# Shaping a minibinder for HPr

Our target was the phosphocarrier protein HPr from an unclassified member of Candidatus Omnitrophota.

Target sequence: MDSSTLVGMVVEHAETTQAKRSITVPCRLGMHLRVAALVVTMARNFQSDIQLCSNRLCVSAKSMLGMLELAAVRGKRLSLVARGADADRAVQVIADLFESKDVLCKGELTDEEVVDGHA

Starting binder sequence: GAEDKLTRELMEMFPLLKPDIQAEMAKKPSDPDAREELKRAIRAFKKRPTKEGFKRLLKAFLKYLDALEESADAEKIRRKKRVIKRILKALQ

Every structure and binding outcome here was predicted by computation, and none was measured.

## 1. Met13Leu/Arg86Gln

We began with Met13Leu/Arg86Gln in the binder, and this mutant was a better predicted binder. Met13, on helix 1, had rested against the target's Leu33, whereas the shorter leucine only grazed target Leu33 and Met64. On helix 4, Arg86 had hydrogen-bonded to the backbone of target Leu68, and glutamine found no lasting partner. These lighter contacts did not explain the gain, but the mutant became our incumbent, the design on which further mutations were made.

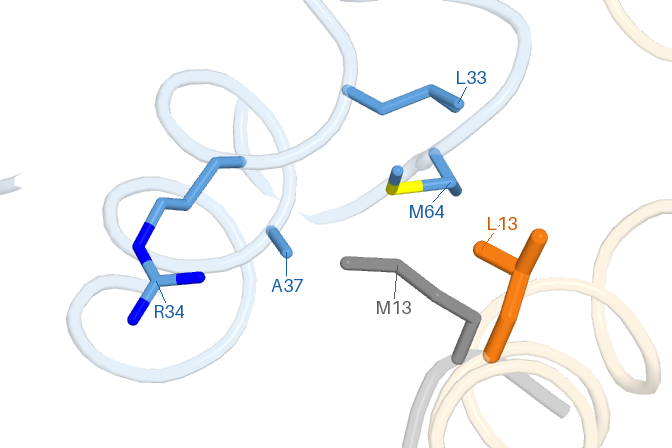
Met13Leu, with the old side chain in gray, the new one in orange, and target Leu33, Arg34, Ala37 and Met64 in blue. These views use one predicted model apiece and draw its polar contacts as dashes; a bond that most other predictions lack is treated as absent in the text.

## 2. Leu16Tyr/Leu17Asn

Leu16Tyr/Leu17Asn was expected to hurt badly. Consider what the two leucines had been doing: Leu16 lay against target Ala37 and Met64, with a backbone hydrogen bond to target Arg44, while Leu17 covered target Met64 and Leu65. The mutant could not be placed reliably on HPr. A bulky ring and a polar amide probably made a poor match for this greasy patch, and neither was kept.

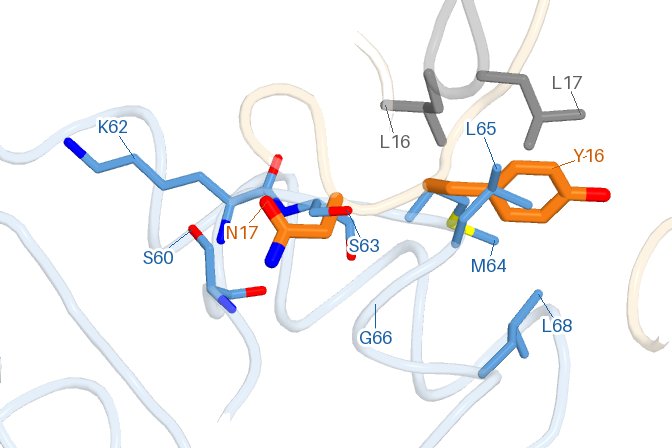
Leu16Tyr/Leu17Asn laid onto the earlier pose, near target residues including Ser63, Met64 and Leu65.

## 3. Val83Ala/Ile84Val

Val83Ala/Ile84Val was expected to help. Both mutations trimmed side chains on helix 4. Val83 had pressed on target Leu68 and Glu69, and alanine merely brushed those residues and target Leu65. Its neighbor went the other way: Ile84 had hardly reached Leu65, yet the smaller valine settled against it. Less bulk may have let the helix sit more comfortably, though we could not credit either mutation alone. Both went into the incumbent.

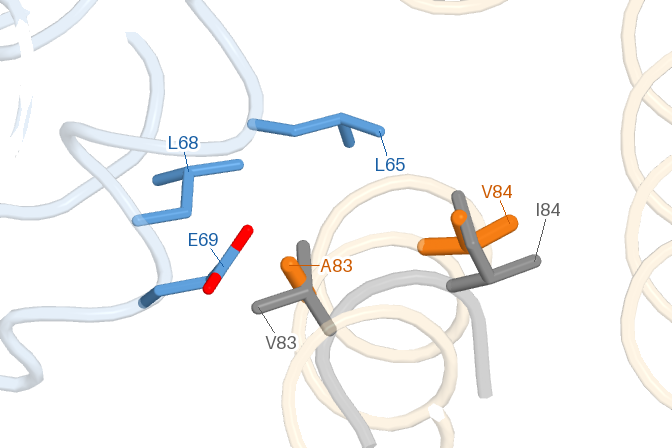
Val83Ala/Ile84Val beside target Leu65, Leu68 and Glu69.

## 4. Leu16Glu/Arg79Ile

With Leu16Glu/Arg79Ile we got a far poorer predicted binder, and no dependable bound arrangement emerged. Glutamate put a charge where Leu16 had met target Ala37 and Met64, and burying a charge against nonpolar groups is costly. Isoleucine, meanwhile, could not supply the salt bridge that Arg79 had made to target Glu69 while lying against target Leu57. Either change could have been responsible, and the incumbent stayed.

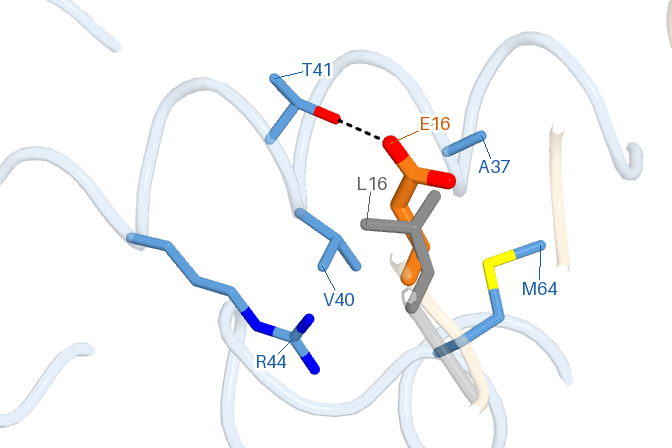
Leu16Glu with target Ala37, Val40, Thr41, Arg44 and Met64.

## 5. Leu13Phe/Leu17Gly

Leu13Phe/Leu17Gly was a much poorer predicted binder and was dropped. Glycine gave up Leu17's hold on target Met64 and Leu65, and the binder shifted. Where Leu13 had by now rested on Met64, phenylalanine also reached target Val40, Thr41 and Arg44. It made a backbone hydrogen bond to Arg44, while binder Leu16 lost its own, along with its contact with target Ala37. Notice that fresh contacts were no guarantee of improvement when they came at the expense of established ones.

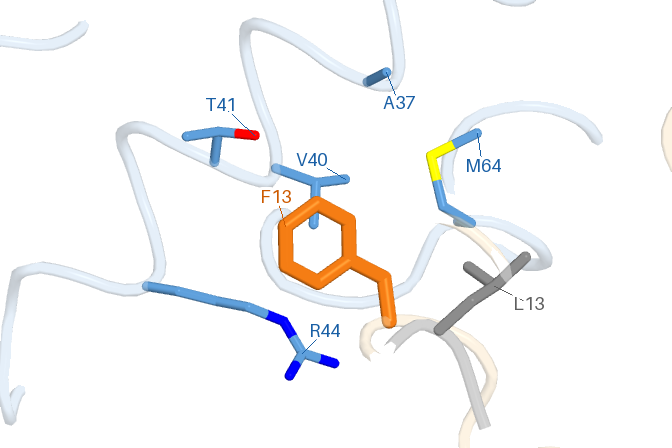
Leu13Phe, with the old binder laid onto the new pose, near target Val40, Thr41, Arg44 and Met64.

## 6. Pro15Asn/Leu38Phe

Pro15Asn/Leu38Phe gave a better predicted binder and became the incumbent. The contacts offered no explanation. Position 15 only skimmed target Arg44 before and after, position 38 on helix 2 had no stable contact with HPr, and binder Glu9 even lost its salt bridge to target Arg34. Removing a proline from helix 1, or enlarging a hydrophobic side chain, might have suited the binder's own fold, but that remained a guess.

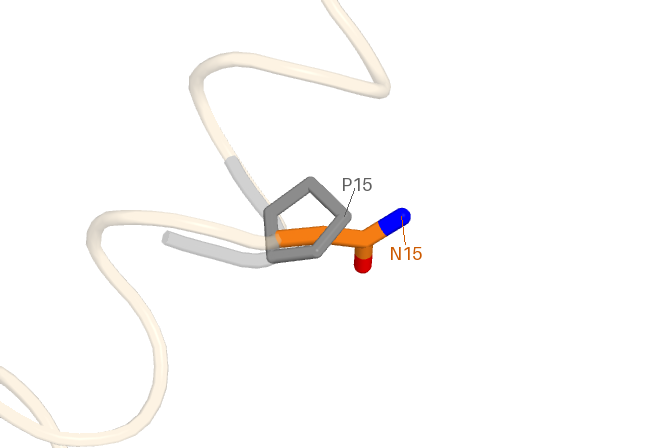
Pro15Asn, with no target residue close enough to be drawn.

## 7. Asp33Gly/Gly53Asn

Asp33Gly/Gly53Asn was expected to make little difference. Position 33 sat on the binder's helix 2 and position 53 on helix 3, and neither engaged the target consistently with its old or new residue. That fitted the neutral result, and the incumbent carried on without them.

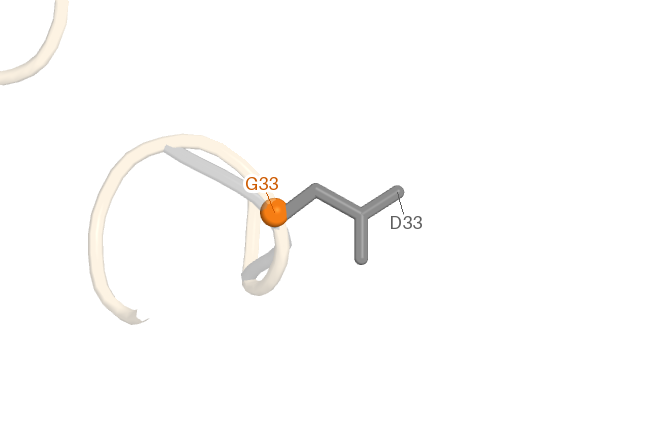
Asp33Gly, with no target residue within drawing range.

## 8. Ala23Glu/Glu36Thr

Predicted binding stayed about level with Ala23Glu/Glu36Thr. This pair added a negative charge to helix 1 and removed one from helix 2. Neither site had a regular partner on HPr before or after, so the target presumably felt little of the exchange. The mutations were not retained.

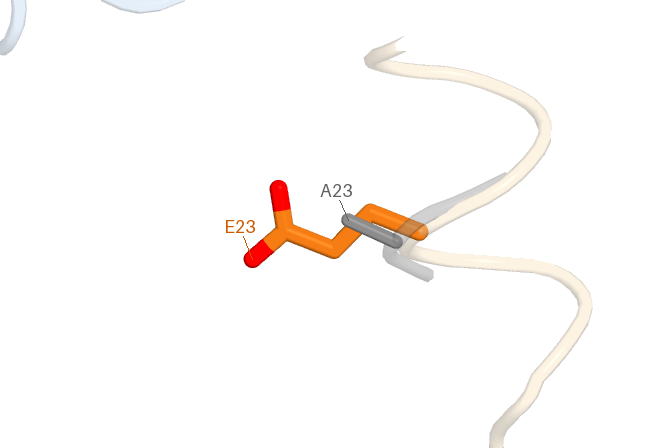
Ala23Glu, with no target residue near enough to appear.

## 9. Leu17Asp/Pro19Ala

Leu17Asp/Pro19Ala was expected to hurt severely. Leucine had nestled against target Met64 and Leu65. Aspartate instead hydrogen-bonded to their backbone, touched target Ser63 and formed a salt bridge with target Arg44. That may sound attractive, but the binder had moved, and its Leu16 lost target Ala37, Met64 and Arg44. Alanine also gave up Pro19's contact with Arg44. The new polar bonds apparently could not repay the lost hydrophobic fit, and the incumbent stood.

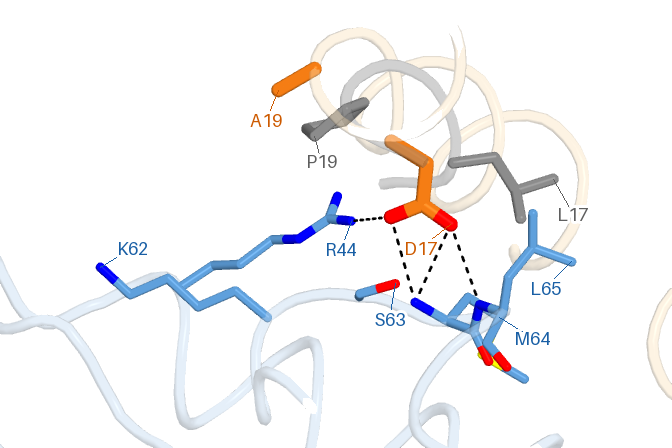
Leu17Asp/Pro19Ala, with the old binder laid onto the new pose, near target Arg44, Ser63, Met64 and Leu65.

## 10. Leu16Tyr/Lys80Gln

Leu16Tyr/Lys80Gln was a poorer predicted binder and was set aside. Tyrosine preserved leucine's contacts with target Ala37, Val40, Met64 and Arg44, and added a hydrogen bond to target Thr41. Glutamine leaned on target Leu65 and Glu69 but lacked Lys80's salt bridge to the latter. Elsewhere, binder Leu17 and Val84 came away from Leu65, and binder Pro19 from Arg44. The larger ring may have unsettled nearby packing, or the missing charge may have mattered.

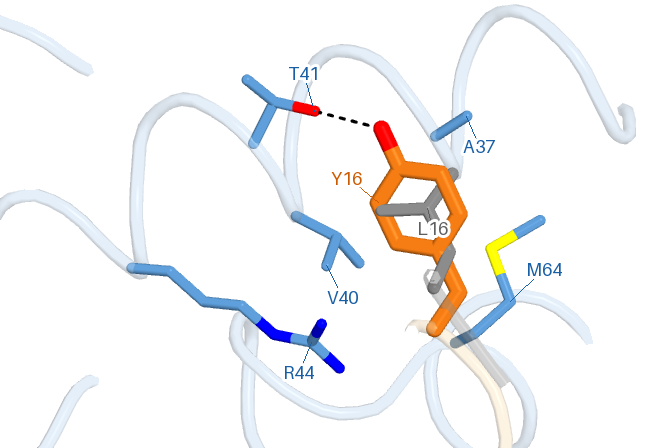
Leu16Tyr among target Ala37, Val40, Thr41, Arg44 and Met64.

## 11. Pro19Ala/Ala83Val

Pro19Ala/Ala83Val produced a far poorer predicted binder, leaving the incumbent in place. Pro19 had lain against target Arg44, which alanine scarcely reached. Restoring valine at 83 kept the contact with target Leu68 and added target Glu69, but binder Val84 lost target Leu65 as binder Lys80 picked it up. This echoed mutant 3, suggesting that a small residue at 83 let Val84 settle. Still, Pro19Ala had also appeared in mutant 9 and could have shared the blame.

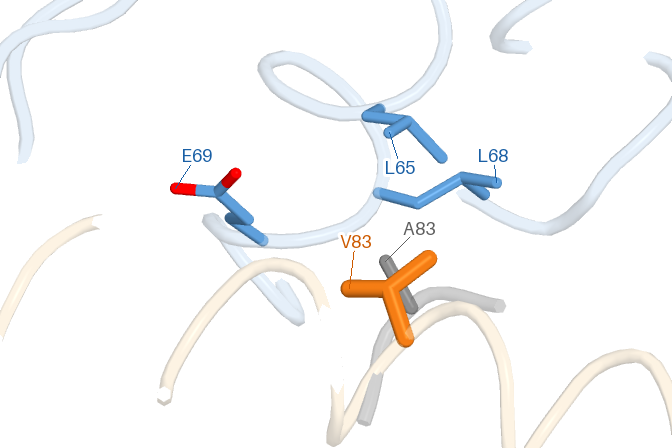
Ala83Val beside target Leu65, Leu68 and Glu69.

## 12. Leu16His/Arg79His

Leu16His/Arg79His was expected to hurt. His16 retained leucine's contacts and gained hydrogen bonds to target Thr41 and the backbone of target Ala37. His79 still touched target Glu69, but arginine's salt bridge and its reach to target Leu57 were gone. Histidine is shorter than arginine and mostly uncharged, which would account for those losses. Once again, extra hydrogen bonds at position 16 were not enough to displace the incumbent.

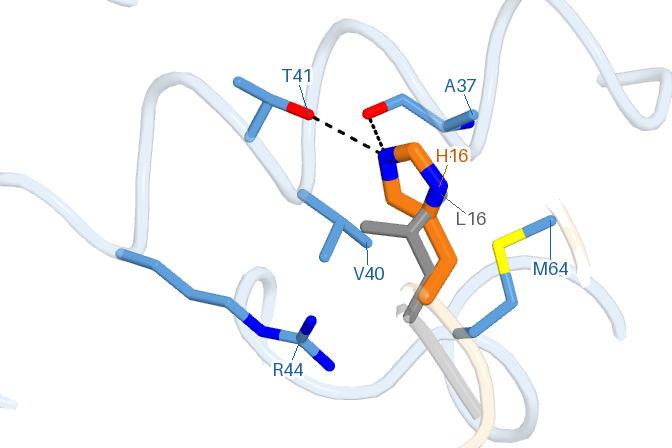
Leu16His among target Ala37, Val40, Thr41, Arg44 and Met64.

## 13. Asp20Tyr/Val84Ala

Asp20Tyr/Val84Ala was a much poorer predicted binder, with no trustworthy placement on HPr. Asp20 had hydrogen-bonded to target Ser63 and to the backbone of target Met64 and Leu65, where a loop ran into a helix. Such sites often expose backbone NH groups that welcome a small carboxylate, and tyrosine probably could not fill that role. Alanine also shortened the side chain with which Val84 had met Leu65. Neither mutation went forward.

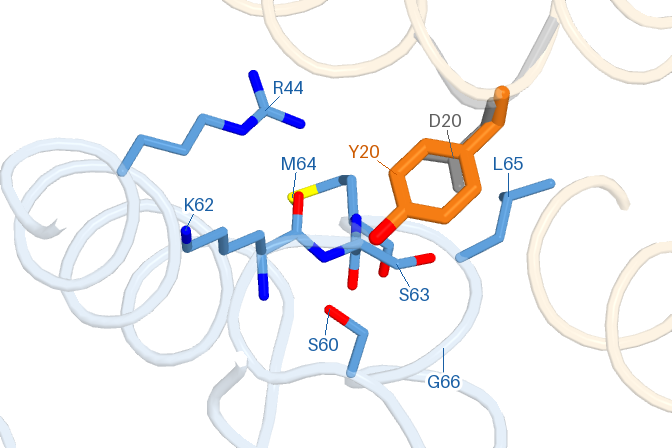
Asp20Tyr laid onto the earlier pose, near target residues including Ser63, Met64 and Leu65.

## 14. Leu17Lys/Lys80Glu

Leu17Lys/Lys80Glu was expected to hurt greatly, and it was discarded. No convincing complex emerged, so we had only the old contacts to reason from. Lysine brought a charge to the spot where Leu17 had covered target Met64 and Leu65. Glutamate turned Lys80's attraction to target Glu69 into a likely repulsion. Both were plausible causes.

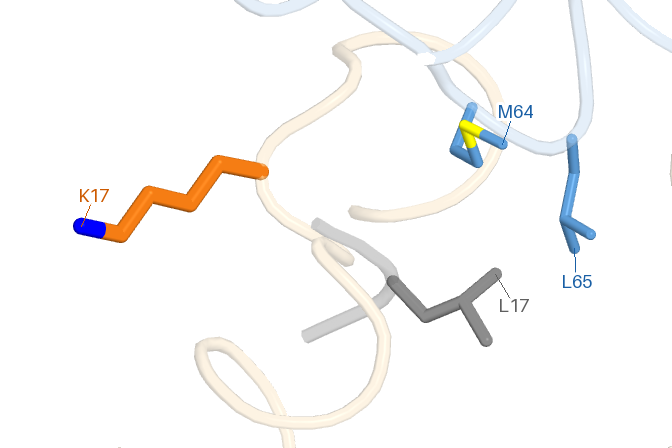
Leu17Lys laid onto the earlier pose, beside target Met64 and Leu65.

## 15. Asp20Asn/Phe61Ser

Asp20Asn/Phe61Ser came out as a poorer predicted binder than the incumbent, which stayed. Asparagine, similar to aspartate in shape but neutral, kept the hydrogen bonds to target Ser63 and the Leu65 backbone while losing the one to target Met64. On helix 3, serine abandoned Phe61's contact with Leu65, and binder Val84 slipped off that residue too. The cost could have come from weaker polar anchoring, a less covered Leu65, or both.

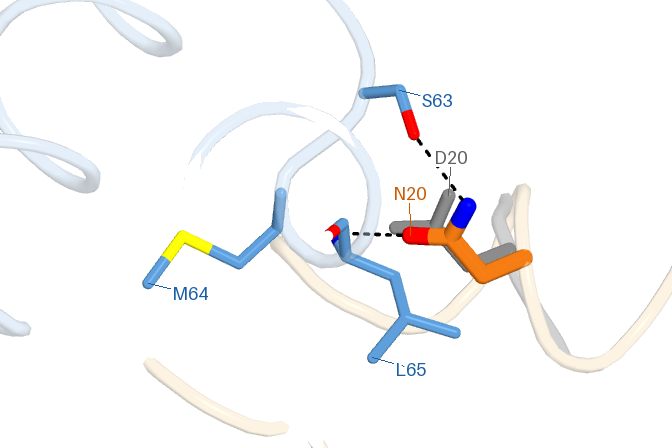
Asp20Asn with target Ser63, Met64 and Leu65.

## 16. Asp33Gly/Glu36Ile

Asp33Gly/Glu36Ile was expected neither to help nor to hurt appreciably. Both mutations removed negative charges from helix 2, at positions that made no sustained contact with HPr in either form. As in mutants 7 and 8, these sites seemed tolerant, and the incumbent was unchanged.

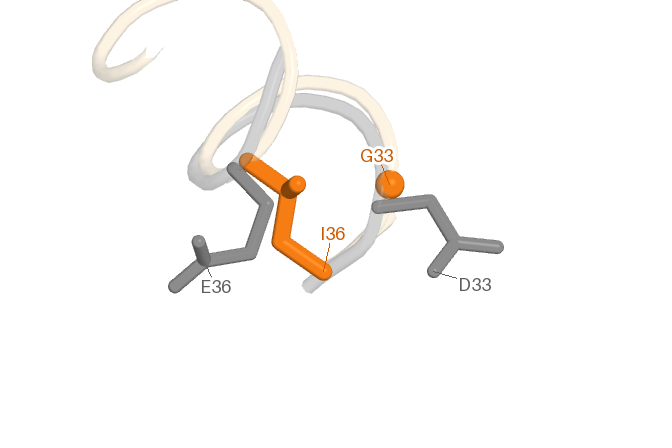
Asp33Gly/Glu36Ile, with no target residue close enough to show.

## 17. Asp20Gly/Arg79His

For Asp20Gly/Arg79His, the result was a far poorer predicted binder. Glycine kept none of Asp20's bonds to target Ser63, Met64 and Leu65. His79 again touched target Glu69 without a salt bridge, while binder Pro19 and Val84 lost target Arg44 and Leu65, respectively. Mutant 12 had carried the same Arg79His with a milder penalty, which pointed toward the missing aspartate as an important cause. The incumbent held.

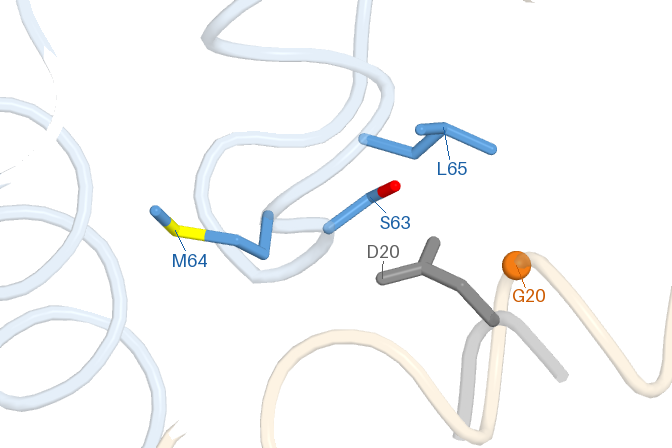
Asp20Gly with target Ser63, Met64 and Leu65.

## 18. Asp20Phe/Ala83Trp

Asp20Phe/Ala83Trp was expected to hurt a great deal, and its position on HPr was left uncertain. The phenylalanine ring could not reproduce Asp20's hydrogen bonds around target Ser63. Tryptophan put a very large side chain where alanine had fitted against target Leu68. Lost polar bonds and crowding were both likely, and the pair was not kept.

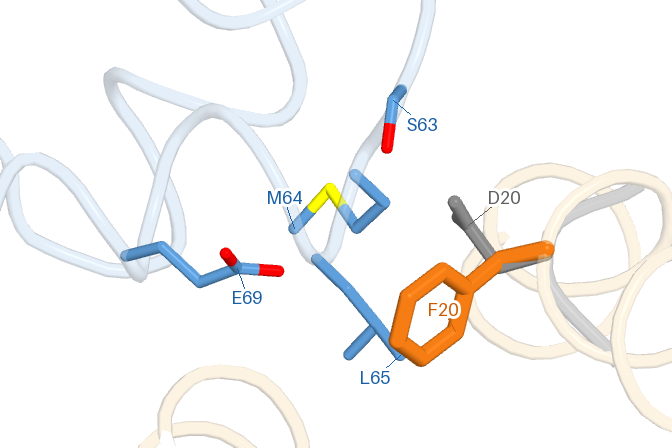
Asp20Phe laid onto the earlier pose, near target Ser63, Met64, Leu65 and Glu69.

## What the predictions favored

The best design overall was mutant 6, carrying Met13Leu/Pro15Asn/Leu38Phe/Val83Ala/Ile84Val/Arg86Gln. It was a far better predicted binder than the starting design, and its interface was modelled with confidence.

Final sequence: GAEDKLTRELMELFNLLKPDIQAEMAKKPSDPDAREEFKRAIRAFKKRPTKEGFKRLLKAFLKYLDALEESADAEKIRRKKRAVKQILKALQ

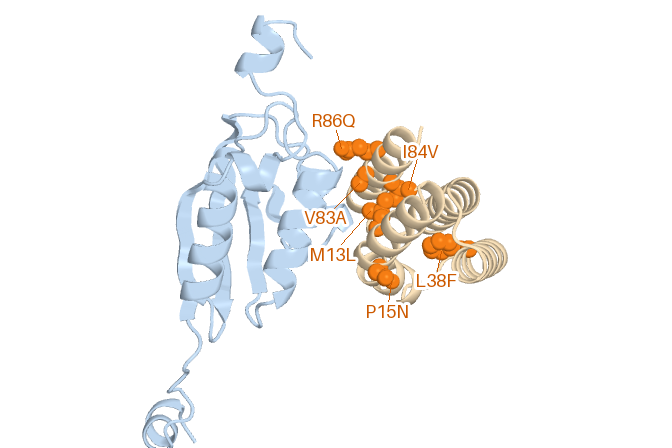
The whole final complex, with the target pale blue, the binder pale orange and side chains that differ from the start as orange spheres.

So what did HPr want? Because mutations came in pairs, the preferences at single positions were inferences. On binder helix 1, the predictions favored leucines at 16 and 17, covering target Ala37, Val40, Met64 and Leu65. They also favored aspartate at 20, bonded to target Ser63 and the adjoining backbone. Binder Leu13 and Pro19 added contacts with target Leu33 and Arg44, respectively.

On helices 3 and 4, the favored design placed hydrophobic Phe61 and Val84 against target Leu65, a small Ala83 against target Leu68, and Ile87 against target Leu33 and Leu68. The binder's long, positive Arg79 and Lys80 paired with target Glu69.

The predictions argued against polar, charged or aromatic replacements at binder position 16, glycine or polar and charged residues at 17, and any tested substitute for Asp20. They also disfavored mutants that removed Pro19, enlarged position 83 or gave up the positive charge at 79 or 80. Above all, they favored a snug hydrophobic cover over target Met64 and Leu65, with an aspartate holding the backbone beside it.